# Side-chain choices in a minibinder against a MarR family protein

The target is a MarR family protein from Pseudomonadota, possibly a single domain of it. Its binding site is a mostly helical, largely hydrophobic surface that includes some charged residues.

Target sequence: MPGIAEYLLGQTRSRVLAALLLHPEKALHVRELARLTGASAGSLHRELRGLSDAGLLLRSEVGRQVHYQANTQSPVFNDLAGLLRKTAGVARTA

Starting 63-residue minibinder: LSLESLARIAEFTFKLALGWPLEEVVQAYRFAYGELSKRSPRLARRVRRAFRRFLRRWRRAHQ

Here is the predicted structure of the unmutated complex.
């Protein structure tokens, strides 16, 4: 049964955002996010760029690697983190 | 999840969804509008206006 985050954001984006927004102090590169979410690296590059362009993520380059981190100053950060905390930490079955 | 938060998340989703399959954006809209219309017609109308703006952008981008 899809949860609220999956209806609003889709499954892959919900997983990506949970990995970043629930640990806002961490910057993760694309390979780490692919491992944590199960998503392909190709689809993640597109998704992460779009989220950064929308102001929800901060993009940085360290050497030749691109890292992403939650932008806690985004107007929707608290809303999204709150939603994701409920769905990421709660068993889906009763 | 407050009604205001649901509306803000839906509006944010429409801003980033230009490259999504349209069916996914419609699903997000129907969910948000359905939940909001039960308890706050004002917030539901706000989300509908944002969705209409998204549809205009989507049509221009996909001509």

The binder's first helix lies against target L8, L51, D79, L80 and their neighbours, while its second meets target I4, Y7, L8 and R13. All structures and binding changes here are computed predictions, not measurements. Each mutant is compared with the working design, the best sequence up to that point.

## 1. Q27I

What happens when binder Q27, in the second helix, becomes isoleucine?

The mutant is predicted to bind more tightly and becomes the working design. Both side chains rest against target Y7, but nonpolar isoleucine probably suits the aromatic ring better than an amide does. Binder L16 also gains a contact with target G50.

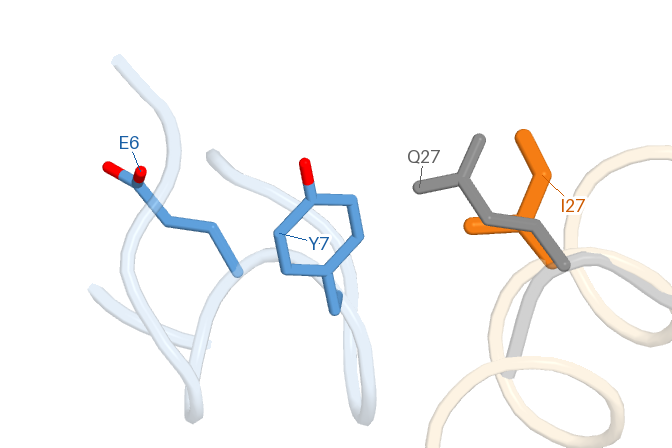
Q27I, with the old side chain in gray, the new one in orange, and target E6 and Y7 in blue. The close-ups each come from a single predicted structure, whose polar contacts are dashed; the text counts only contacts that most of the models share.

## 2. L1I

Does L1I, in the binder's N-terminal loop, make a difference?

It scores about level with the working design and is not kept. Either isomer touches target L83, suggesting that branching matters little here. Binder L16 loses its contact with target G50 at no evident cost.

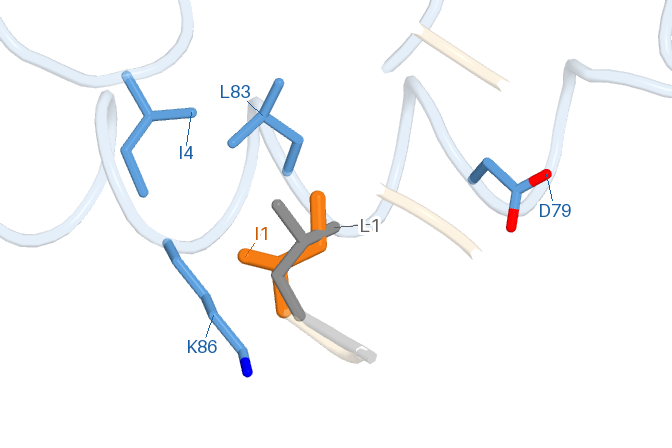
L1I beside target I4, D79, L83 and K86.

## 3. I9M

How does methionine fare in place of I9 in the binder's first helix?

It scores far below the working design. Isoleucine nestles among target L8, D79, L80 and L83, whereas the mutant cannot be placed reliably. Methionine is also hydrophobic, so its longer, more flexible shape is the likely problem.

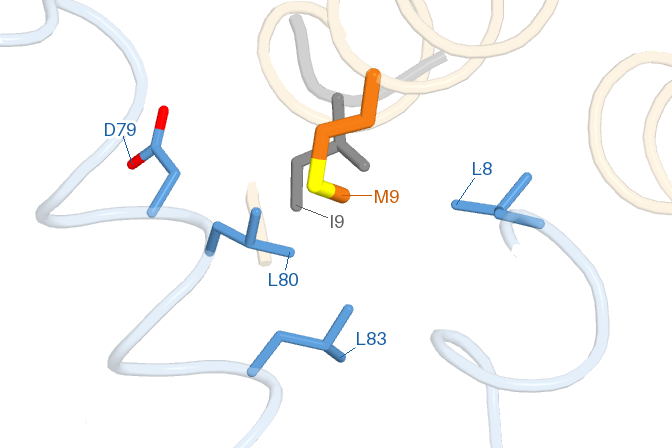
I9M among target L8, D79, L80 and L83.

## 4. R8K and A28V

What follows from pairing R8K in the binder's first helix with A28V in its second?

Predicted binding is far weaker. Binder R8 forms a salt bridge with target D79, and binder A28 sits against target L8, but the mutant's binding mode is uncertain. Lysine may bridge less well, or valine may crowd the leucine; the pair cannot separate these explanations.

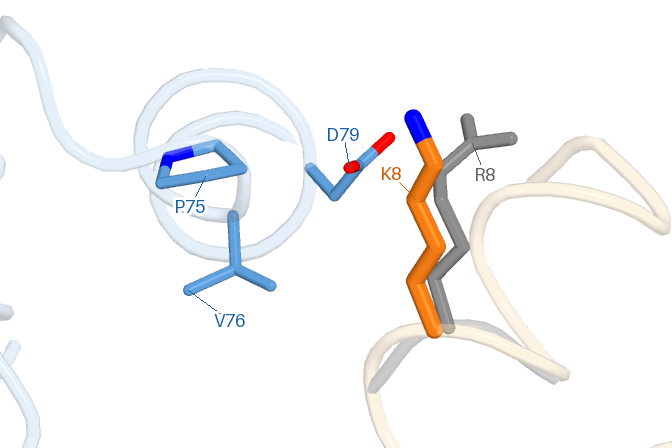
R8K near target P75, V76 and D79.

## 5. I27Q and F31V

What if the binder's second helix takes both I27Q and F31V?

This mutant scores far below the working design, with no dependable placement. Restoring glutamine undoes the earlier gain beside target Y7. Valine is also probably too small to span target I4, Y7 and L8 as phenylalanine does.

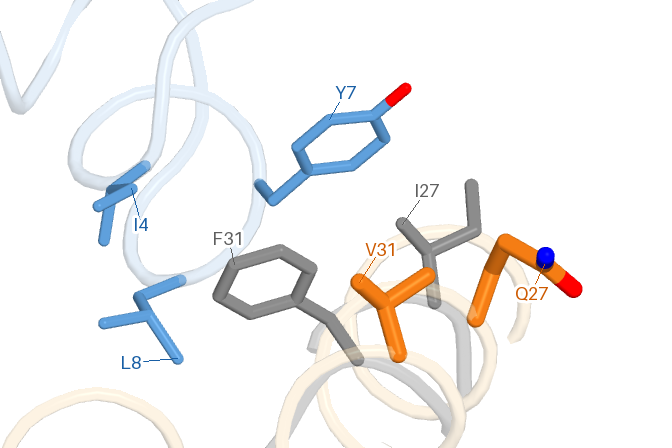
F31V and I27Q laid onto the earlier design's pose, near target I4, Y7 and L8.

## 6. S5D

How does the binder respond to S5D in its first helix?

It is predicted to bind far more weakly. Serine touches target D79 and hydrogen-bonds to it. The mutant yields no trustworthy complex, plausibly because aspartate sets one negative charge against another.

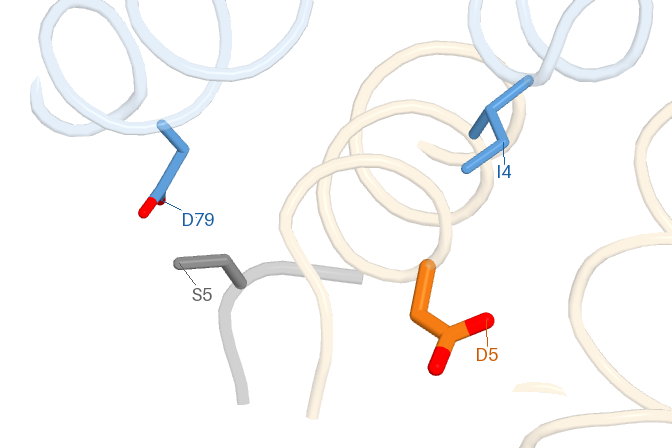
S5D overlaid on the earlier pose, beside target I4 and D79.

## 7. F31W and A32G

What comes of changing second-helix neighbours with F31W and A32G?

The pair scores far below the working design. Tryptophan still meets target I4, Y7 and L8, while glycine gives up alanine's faint touch on target L8. Elsewhere, binder L6 loses target L8 and binder L16 loses target G50, hinting that the first helix sits differently.

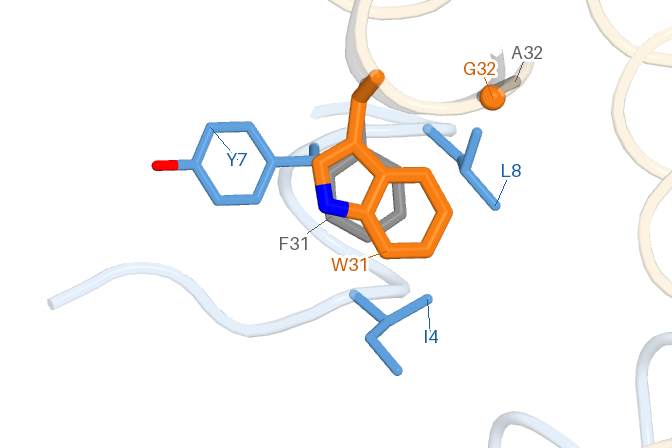
F31W and A32G with target I4, Y7 and L8.

## 8. F31W

What does binder F31W do alone?

The mutant is predicted to bind far more weakly, so this substitution needs no help from A32G to do harm. The ring keeps phenylalanine's partners, but binder I9 parts from target L8 and binder L16 from target G50. The bulkier indole may prop the interface open.

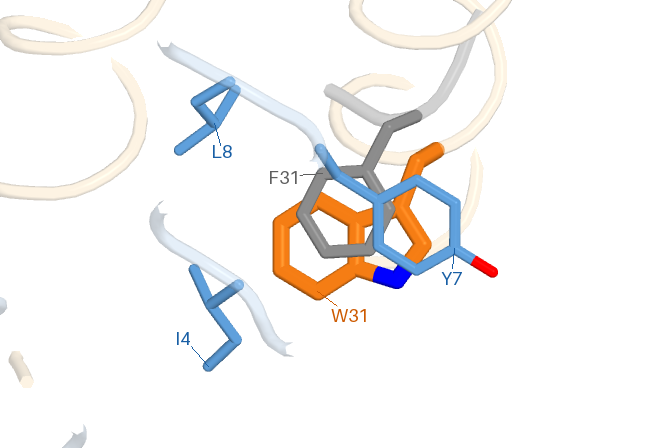
F31W against target I4, Y7 and L8.

## 9. S5Y and I9R

Where do the first-helix substitutions S5Y and I9R leave the binder?

It scores far below the working design, and its position on the target is unresolved. Tyrosine probably cannot reproduce serine's short hydrogen bond to target D79. Arginine might reach that aspartate, but would bring charge among target L8, L80 and L83. Either change could be responsible.

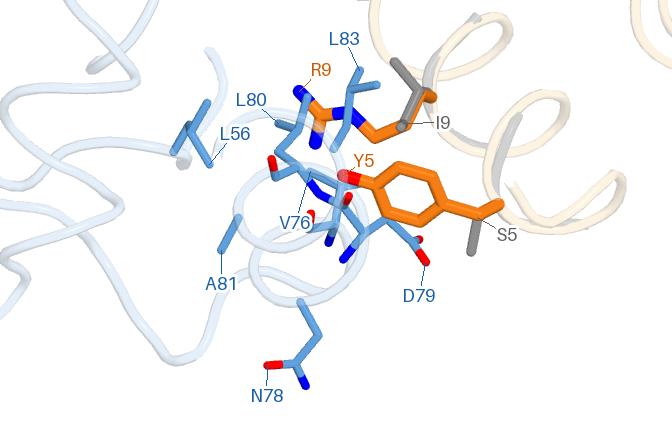
I9R and S5Y laid onto the earlier pose, with target residues including D79, L80 and L83.

## 10. I27Q and R39E

What is the effect of I27Q with R39E, both in the binder's second helix?

Binding is predicted to be far weaker, and no reliable complex emerges. The favoured isoleucine beside target Y7 is gone. Binder R39 has no steady target partner, so the contacts do not explain any further cost from reversing its charge.

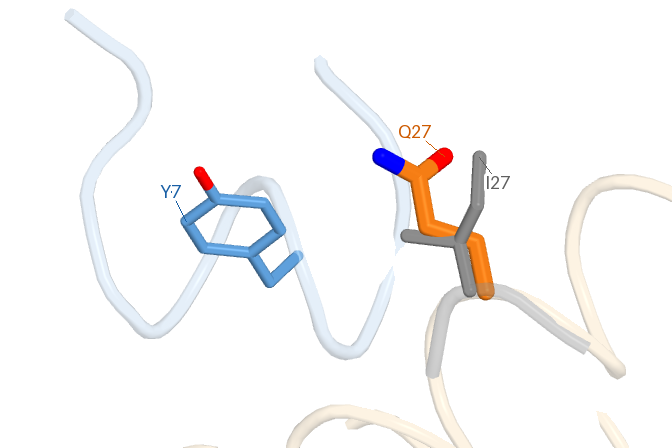
I27Q superimposed on the earlier pose, next to target Y7.

## 11. F12L and A28V

How does F12L in the binder's first helix combine with A28V in its second?

The mutant scores far below the working design and has no well-defined orientation. Binder F12 covers target A54, L56, V76 and L80, a patch that leucine may underfill. Valine may also be too bulky against target L8, but neither effect is isolated.

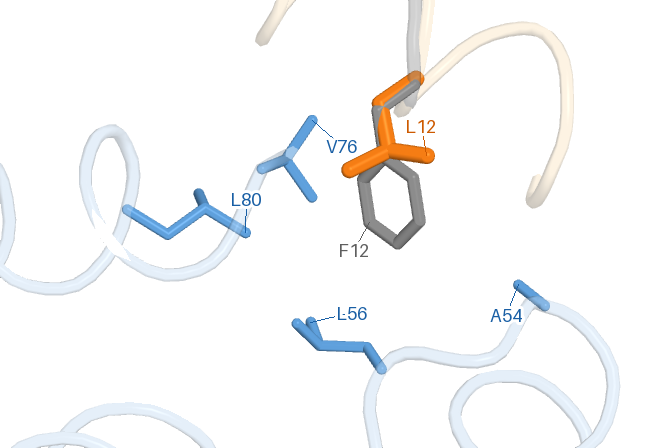
F12L overlaid on the earlier pose, among target A54, L56, V76 and L80.

## 12. L1M and A17G

What about L1M at the binder's N-terminus, together with A17G in its first helix?

This mutant scores above the working design, and both substitutions carry forward. Methionine keeps leucine's contact with target L83 and also reaches target I4, perhaps thanks to its length. Binder position 17 has no steady target contact before or after, though an indirect contribution cannot be excluded.

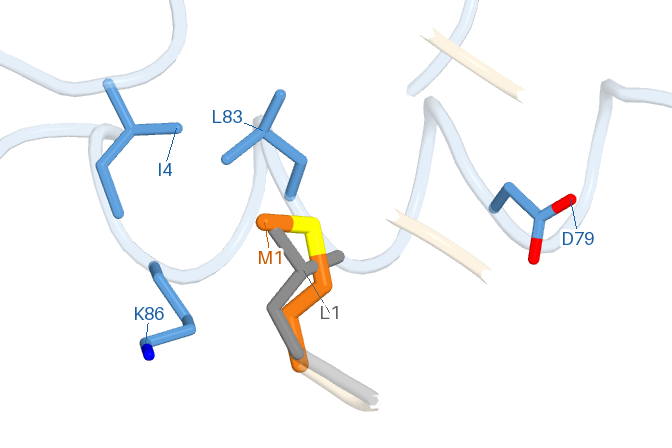
L1M near target I4, D79, L83 and K86.

## 13. A32I

What results when A32, in the binder's second helix, becomes isoleucine?

The mutant is predicted to bind far more weakly. Isoleucine presses on target L8, which alanine only grazes, but binder L6 and F31 lose that leucine and binder T13 loses its hydrogen bond to the leucine's backbone. The new contact seems to displace established ones.

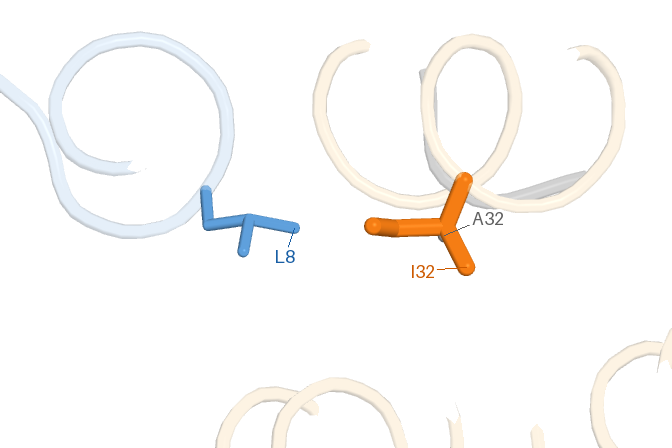
A32I beside target L8.

## 14. R8K and F31W

How does the binder fare with R8K and F31W together?

It scores far below the working design. The salt bridge to target D79 disappears, with lysine only brushing target V76 and D79. Tryptophan retains target I4, Y7 and L8. Since F31W alone is already very costly in mutant 8, lysine's share is unknown.

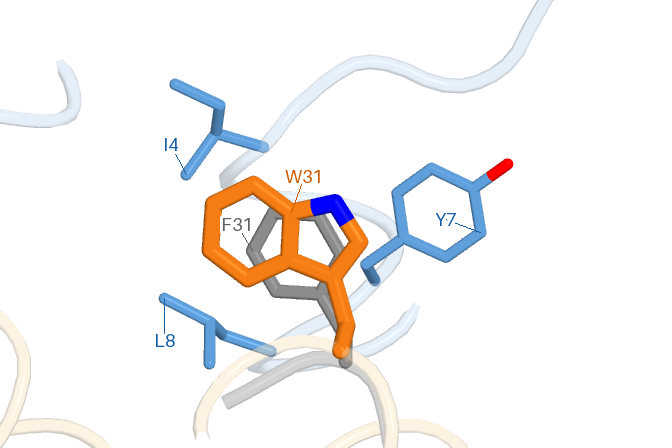
F31W with target I4, Y7 and L8.

## 15. L6Y and R8K

What happens when the binder's first helix carries L6Y and R8K?

Far weaker binding is predicted, and the arrangement of the complex is uncertain. Tyrosine may be too large or polar to replace leucine against target L8, while lysine may lose the bridge to target D79. Their contributions cannot be separated.

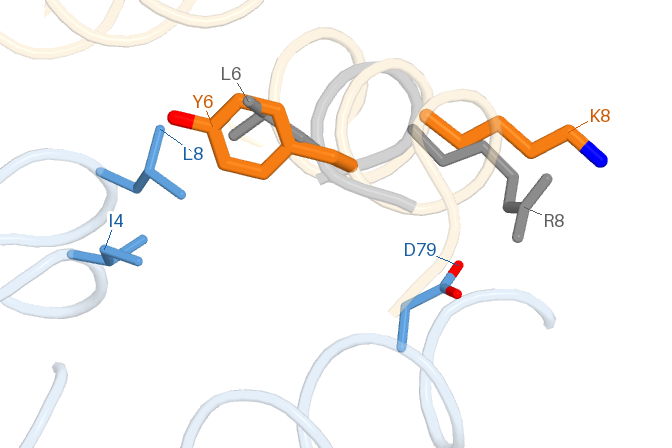
R8K and L6Y laid onto the earlier pose, near target I4, L8 and D79.

## 16. A28E

How does glutamate compare with alanine at binder position 28?

The mutant scores far below the working design and finds no convincing fit. Alanine's methyl group tucks against target L8 from the second helix. Glutamate would add bulk and charge there, both probably unwelcome.

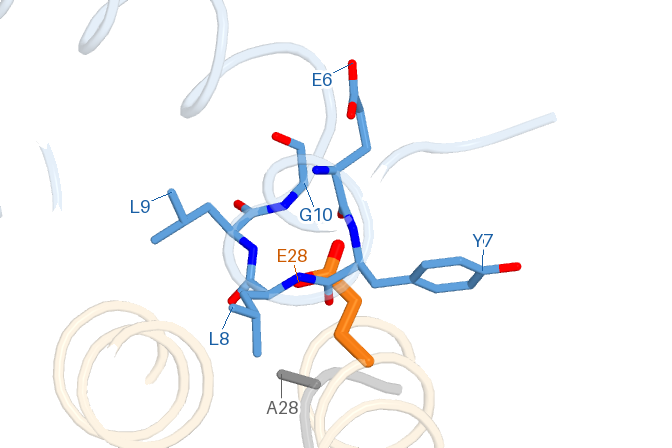
A28E overlaid on the earlier pose, beside target E6 through G10.

## 17. F12L and A28V

What do F12L and A28V do now that the binder carries M1 and G17?

The pair is again predicted to bind far more weakly, without a reliable placement. As before, losing the ring against target A54, L56, V76 and L80, or crowding target L8, could account for it.

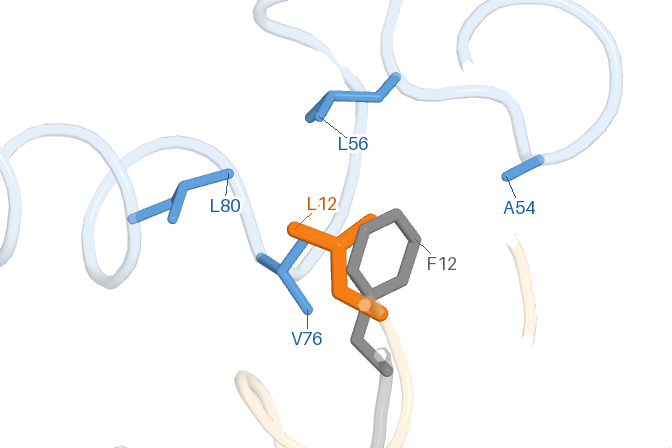
F12L among target A54, L56, V76 and L80.

## 18. T13V

What does T13V, in the binder's first helix, change?

The mutant scores above the working design and is kept. Threonine hydrogen-bonds to the backbone of target L8, whereas valine only skims target L8 and L9, so contacts alone do not explain the gain. A similarly sized nonpolar group may be easier to bury than a hydroxyl.

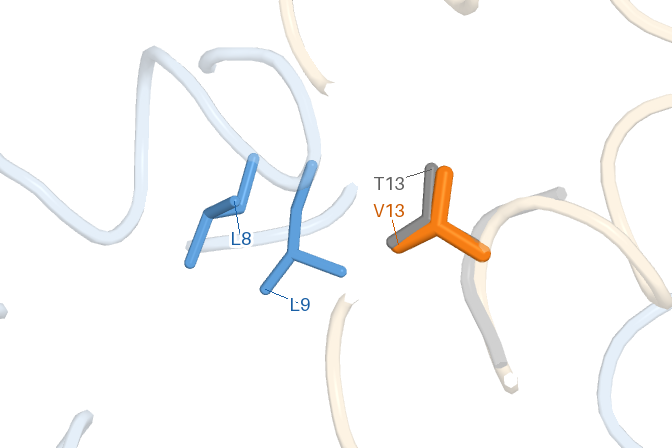
T13V next to target L8 and L9.

## The best design and what the target wants

Mutant 18 is the best overall. It carries L1M, T13V, A17G and Q27I, and is predicted to bind far more tightly than the starting design.

Final sequence: MSLESLARIAEFVFKLGLGWPLEEVVIAYRFAYGELSKRSPRLARRVRRAFRRFLRRWRRAHQ

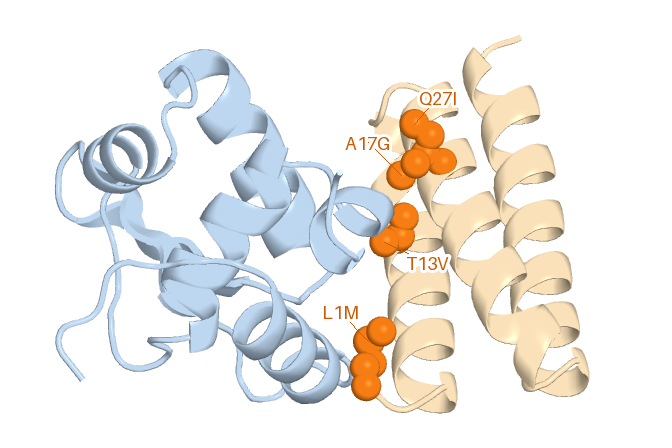
The final complex, with the target in pale blue, the binder in pale orange, and side chains that differ from the start as orange spheres.

The predictions favour a closely fitted hydrophobic face. Binder L6, I9, A28 and F31 surround target L8, with isoleucine preferred to methionine at position 9, phenylalanine to tryptophan at 31, and small alanines at 28 and 32. Binder F12 covers the patch around target L56 and V76, while binder L16 and W20, never varied, meet target L51 and L9 respectively. Branched nonpolar residues are favoured at binder positions 13 and 27; methionine at position 1 is supported only alongside G17.

For polar contacts, the best model keeps binder S5 and R8 on target D79, and the untested binder E24 on target R13. The predictions argue against negative charge facing target D79, charged side chains in the hydrophobic centre, and extra bulk around target L8.